Client: The target is a type II toxin-antitoxin system RelE/ParE family toxin from Saprospirales.

Target sequence: MAQTYQVVVTPQAEESLDAIVGYLLETASDAVAERVRAGIIEEIRGLSNMPQRHGLLQGVDNLLITYRRALKWSYRIIFTVEEEDFLVLVIEIDHGKRNPEELKNVLL

Starting nanobody, numbered sequentially: QVQLVESGGGLVQPGRSLRLSCAASGYKFRILIIAWYRQAPGKQRELVASIKNEERKLYADSVKGRFTISRDNGKNTVYLQMNSLKPEDTAVYYCNVPFFGYWGQGTQVTVSS

Consultant: None of these binders has been made or tested, so all structures and binding effects are predictions.

Client: Is the binder's Leu58Gln variant affinity-enhancing, affinity-reducing or neutral?

Consultant: Neutral, by prediction. Leu58, in CDR2, rests against the target's Leu64. Glutamine keeps that contact and adds a hydrogen bond to the backbone of Asn62, perhaps only offsetting the cost of pulling a polar group out of water. The starting design remains the parent.

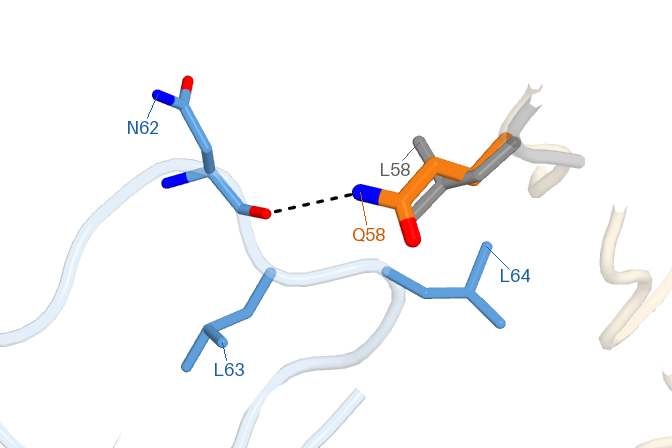
Leu58Gln beside target Asn62, Leu63 and Leu64, with the old side chain gray, the new one orange and target residues blue. The close-ups each come from a single predicted structure, whose polar contacts are dashed; the text goes by what most predictions agree on, which may be fewer bonds.

Client: How does Lys28Pro change binding?

Consultant: It is predicted to leave binding about as it is. Lys28, in CDR1, only grazes the target's Gln6 and Asp85, and proline makes no lasting contact, so little seems to be lost. The parent stays.

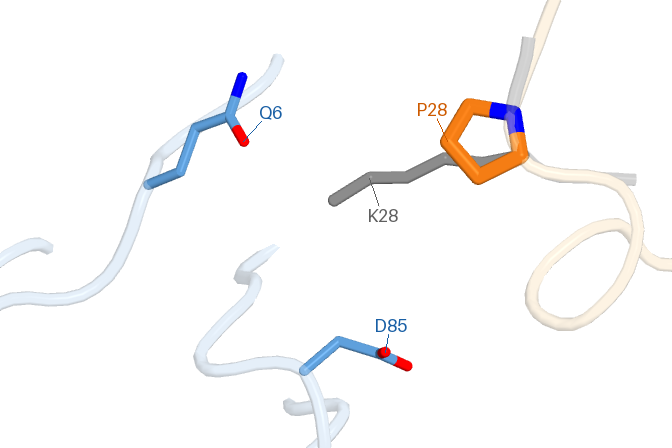
Lys28Pro with target Gln6 and Asp85.

Client: Does Phe100Lys compromise binding relative to the parent?

Consultant: Yes, severely, in the predictions. Phe100, in CDR3, lies against the target's Thr10 and Pro11, and with lysine no reliable binding arrangement emerges. A flexible, charged chain is probably a poor substitute for a flat, nonpolar ring there.

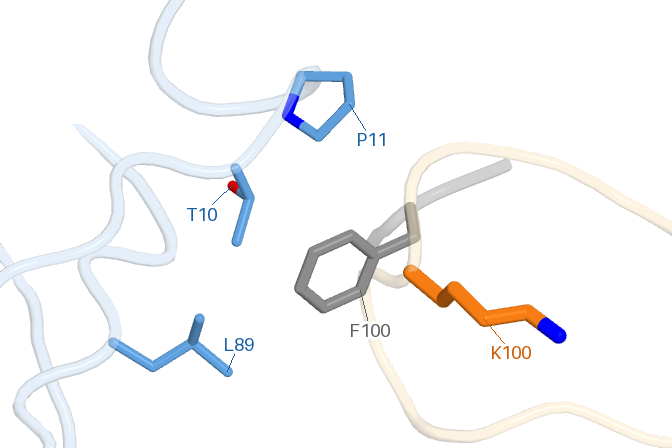
Phe100Lys with target Thr10, Pro11 and Leu89.

Client: What would you anticipate from Arg30Val+Phe100Leu?

Consultant: A predicted decline. Arg30, in CDR1, forms salt bridges with the target's Glu84 and Asp85, whereas valine has no charge and makes no steady contact. Leu100 still meets Thr10 but loses Pro11. Either loss could be responsible.

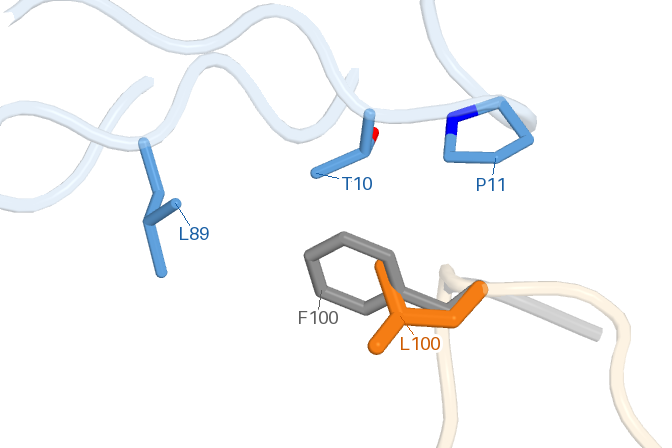
Phe100Leu, from the double variant, with target Thr10, Pro11 and Leu89.

Client: Should I worry that Ile31Leu might hurt binding?

Consultant: Yes, binding is predicted to worsen. Ile31, in CDR1, sits against the target's Leu87, while leucine meets Asp85 instead, a poorer partner for a hydrocarbon. The binder's Ile33 also loses touch with target Leu64, so moving the side chain's branch point may unsettle the loop.

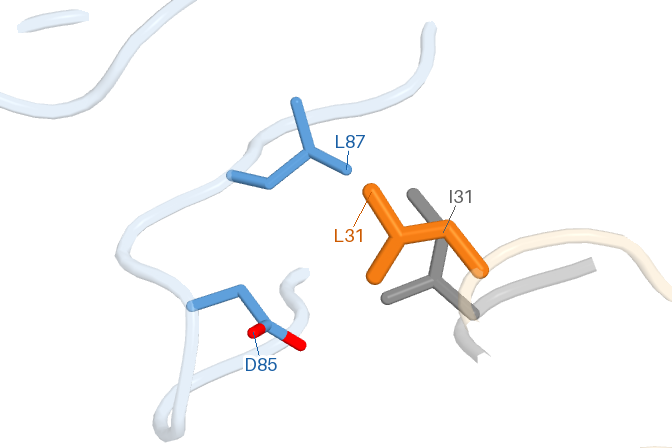
Ile31Leu with target Asp85 and Leu87.

Client: How does Arg30Asn+Phe99Met bind compared with the parent?

Consultant: Far more weakly, the models suggest, with no dependable placement. Phe99, in CDR3, normally nestles among the target's Thr10, Gln12, Ile91, Leu107 and Leu108, and its backbone hydrogen-bonds to that of Gln12. Methionine lacks its rigid ring, and asparagine lacks the charge behind Arg30's salt bridges. Their effects cannot be separated here.

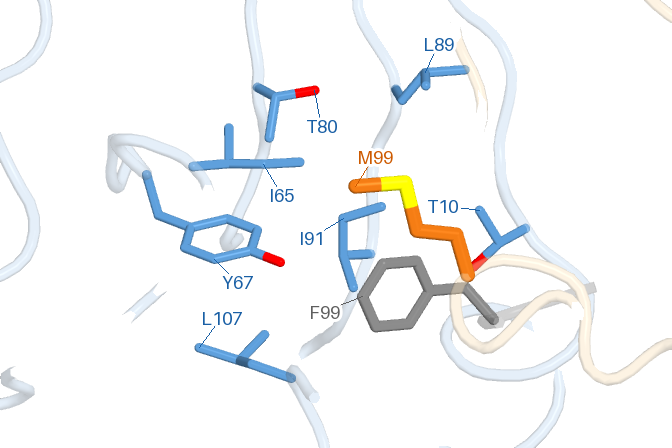
Phe99Met, from the double variant, with target residues including Thr10, Ile91 and Leu107.

Client: How would you classify Phe99Gln?

Consultant: As affinity-reducing in the predictions, and its position on the target becomes uncertain. This isolates position 99, and suggests that a polar amide cannot replace a ring among the target's Ile91, Leu107 and Leu108.

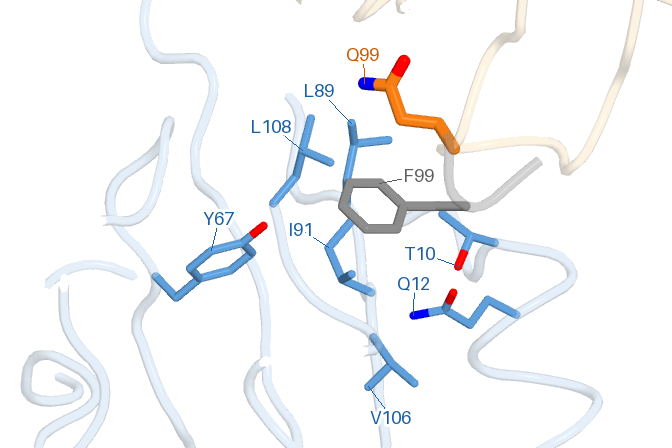
Phe99Gln laid onto the parent's pose, with target residues including Thr10, Gln12, Ile91 and Leu108.

Client: What does Arg30Lys+Phe99Leu do to binding?

Consultant: It is predicted to erode it sharply, leaving no trustworthy pose. Lysine keeps the charge that faces the target's Glu84 and Asp85, and leucine stays nonpolar near Ile91. Preserving chemical class is apparently not enough at one or both positions.

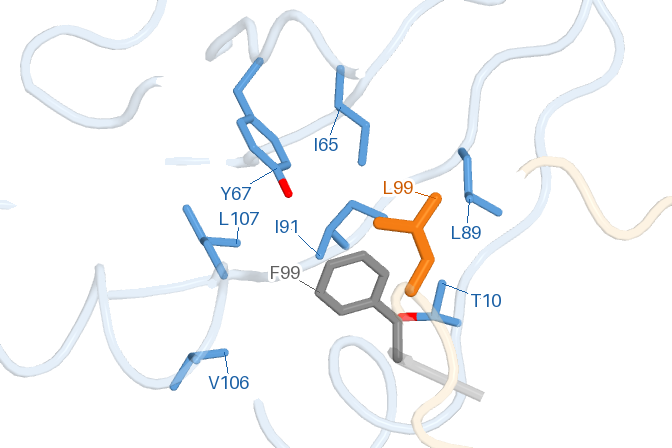
Phe99Leu, from the double variant, with target residues including Thr10, Ile91 and Leu107.

Client: Does Phe100Tyr compromise binding?

Consultant: Yes, the predicted loss is large, and the binder has no clear placement. Tyrosine only adds a hydroxyl to the ring that lay against the target's Thr10 and Pro11. That group may lack room or a hydrogen-bonding partner, though the contacts cannot say.

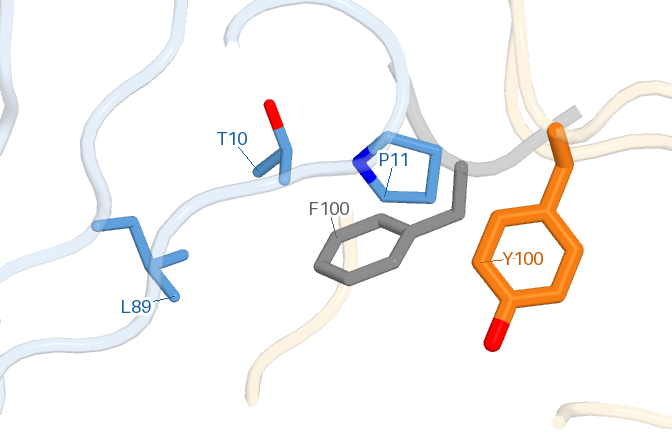
Phe100Tyr laid onto the parent's pose, with target Thr10, Pro11 and Leu89.

Client: What would you expect from Pro98Phe?

Consultant: A decline in modelled binding. Both residues at this CDR3 position touch the target's Leu108, but with phenylalanine the binder's Ile33 trades target Leu64 for Leu108. The bulky ring may shift the surrounding packing unfavorably.

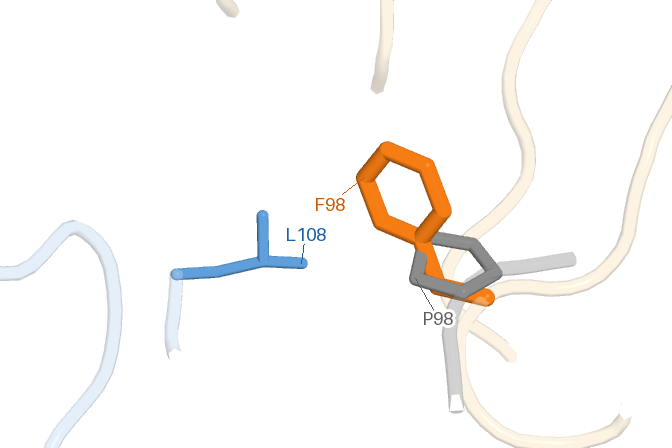
Pro98Phe with target Leu108.

Client: Is Phe100His a cause for concern?

Consultant: Yes, binding is predicted to worsen greatly, with no convincing pose. Histidine is aromatic but smaller and more polar, which seems ill suited to covering the target's Thr10 and Pro11.

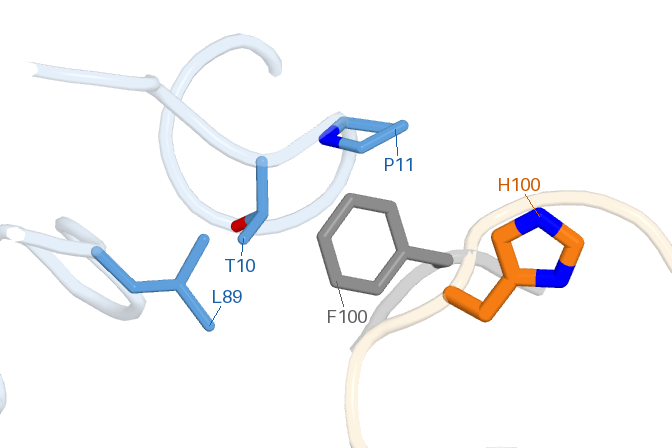
Phe100His with target Thr10, Pro11 and Leu89.

Client: How does Phe100Ser compare with the parent?

Consultant: It is computed to bind far more weakly, again without a reliable placement. Small, polar serine offers almost none of the surface that phenylalanine presents to the target's Thr10 and Pro11.

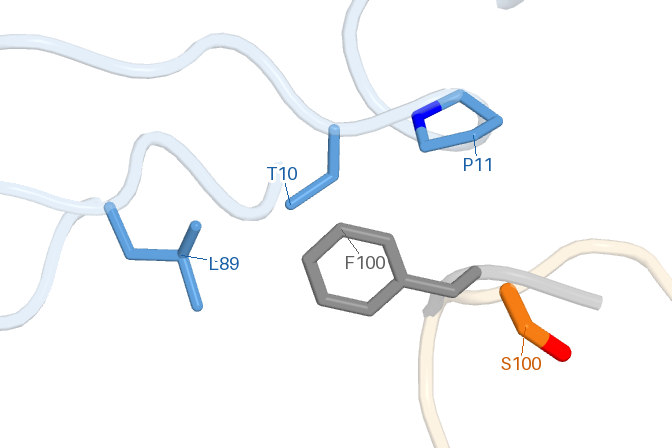
Phe100Ser with target Thr10, Pro11 and Leu89.

Client: Where would you class Ile33Leu+Phe99Leu?

Consultant: As strongly affinity-reducing, by prediction, with the pose left unresolved. Ile33, in CDR1, normally leans on the target's Leu64 and Ile65. Reshaping it while removing the Phe99 ring may disturb both nonpolar patches, but neither mutation can be blamed alone.

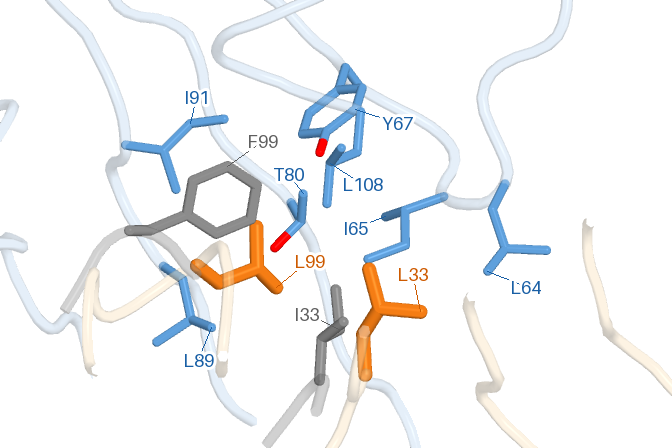
Ile33Leu+Phe99Leu with target residues including Leu64, Ile65, Ile91 and Leu108.

Client: How does Lys28Arg affect binding?

Consultant: It boosts predicted binding. Where lysine only brushed the target's Gln6 and Asp85, arginine hydrogen-bonds to Gln6. Its longer reach and broad guanidinium group probably make that possible. This variant becomes the parent.

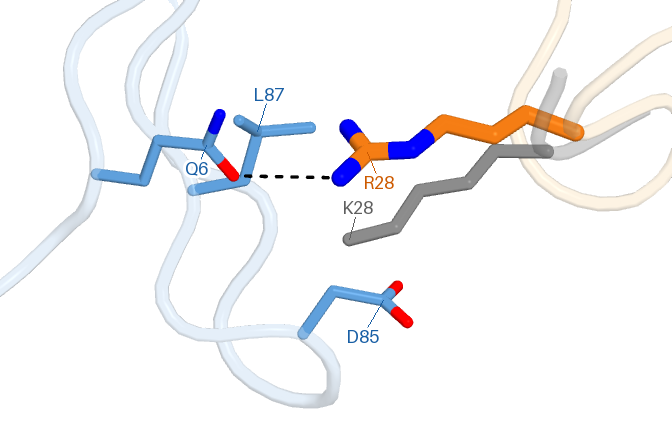
Lys28Arg with target Gln6, Asp85 and Leu87.

Client: Does Ile34Met compromise binding relative to that parent?

Consultant: No, it's a predicted improvement. Neither residue at this CDR1 position makes steady contact with the target, so the contacts don't explain the gain, although an indirect effect on the loop is possible. The parent now carries Lys28Arg+Ile34Met.

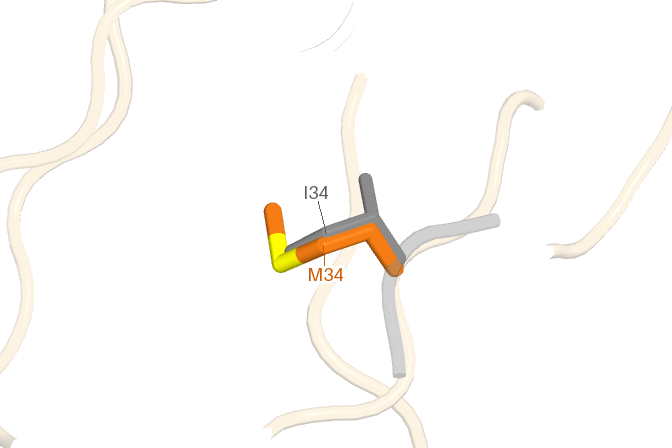
Ile34Met, with no target residue close enough to be drawn.

Client: What outcome would you anticipate for Ile33Leu+Phe99Asn?

Consultant: A steep predicted decline, with no credible pose. Asparagine brings a short polar group to the site by the target's Ile91 and Leu107, while leucine alters the shape facing Leu64 and Ile65. The Phe99Gln result makes position 99 a suspect, but Ile33Leu may contribute.

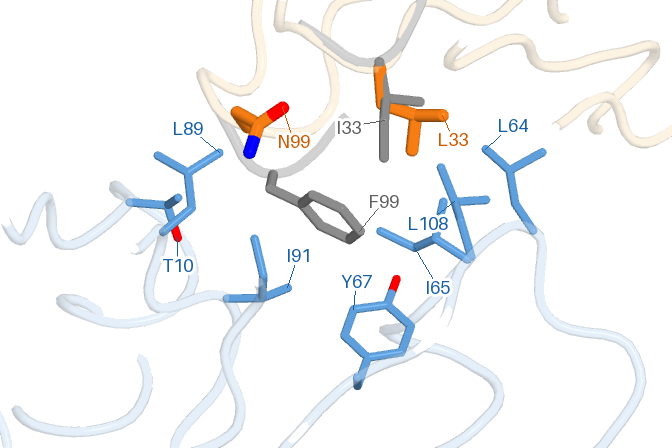
Ile33Leu+Phe99Asn laid onto the parent's pose, with target residues including Leu64, Ile65, Ile91 and Leu108.

Client: Should I worry about Tyr27His+Pro98Arg?

Consultant: No, it is expected to enhance binding. Pro98 simply rested on the target's Leu108, whereas arginine hydrogen-bonds to the backbones of Val106 and Leu108, where the carbonyls at the chain's end plausibly suit its positive charge. In CDR1, Tyr27 hardly reached target Val8, and histidine makes no persistent contact. The binder's Arg28 also gains contact with Leu87, while Phe99 loses Leu108. The new hydrogen bonds are a reasonable explanation, but neither mutation is seen alone. Both join the parent.

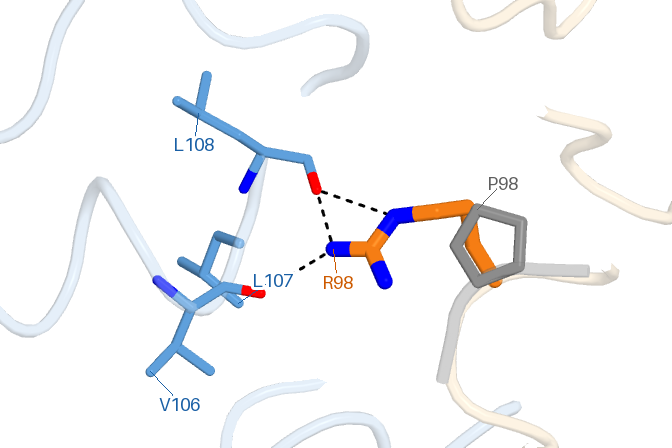
Pro98Arg, from the double variant, with target Val106, Leu107 and Leu108.

Client: How does Phe99Trp bind compared with the parent?

Consultant: Much more weakly, by prediction. Tryptophan keeps the target's Thr10 and Ile91 and reaches Tyr67, but loses Leu107 and Gln12, including the backbone hydrogen bond. The larger ring seems unable to sit as phenylalanine does, so the parent stays.

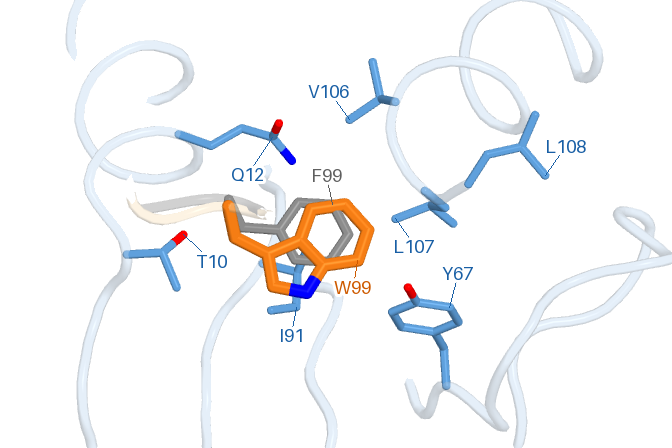
Phe99Trp with target residues including Thr10, Gln12, Tyr67, Ile91 and Leu107.

Client: Which design is best overall?

Consultant: The one carrying Tyr27His+Lys28Arg+Ile34Met+Pro98Arg. It is predicted to bind far better than the start, with a confidently modelled interface.

Its sequence: QVQLVESGGGLVQPGRSLRLSCAASGHRFRILIMAWYRQAPGKQRELVASIKNEERKLYADSVKGRFTISRDNGKNTVYLQMNSLKPEDTAVYYCNVRFFGYWGQGTQVTVSS

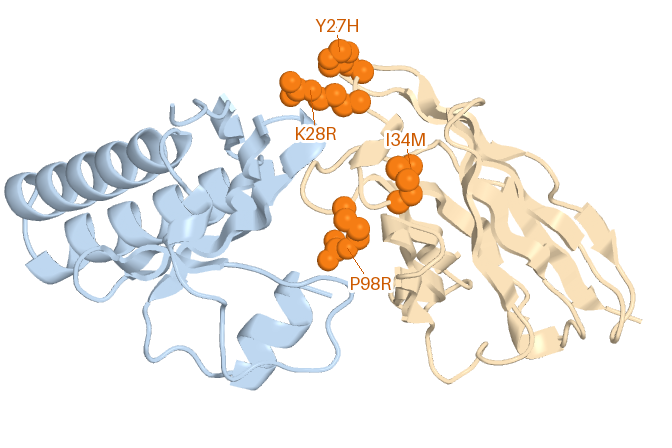
The final complex, with the target pale blue, the binder pale orange and side chains that differ from the start as orange spheres.

Client: What does this target want from a binder?

Consultant: The predictions favor phenylalanine at both binder positions 99 and 100. Phe99 fits among the target's Thr10, Gln12, Ile91 and Leu107 and pairs with the Gln12 backbone, while Phe100 covers Thr10 and Pro11. Every variant replacing either fares worse, even with another aromatic.

Around them, the predictions favor arginines with polar partners on the target: Arg28 with Gln6, Arg30 with Glu84 and Asp85, and Arg98 with the backbone of Val106 and Leu108. Only Arg28's benefit is isolated.

The target's Leu64 and Ile65 are met by the binder's Ile33 and Lys52, which also forms a salt bridge with Glu82. Binder Arg56 and Leu58 add contact with Leu64, and position 58 tolerates glutamine. The models also prefer methionine at 34 and isoleucine at 31, though Ile31 ends up against target Glu82 rather than Leu87. They disfavor leucine at 31, phenylalanine at 98 and, above all, changes to the size or polarity of the rings at 99 and 100.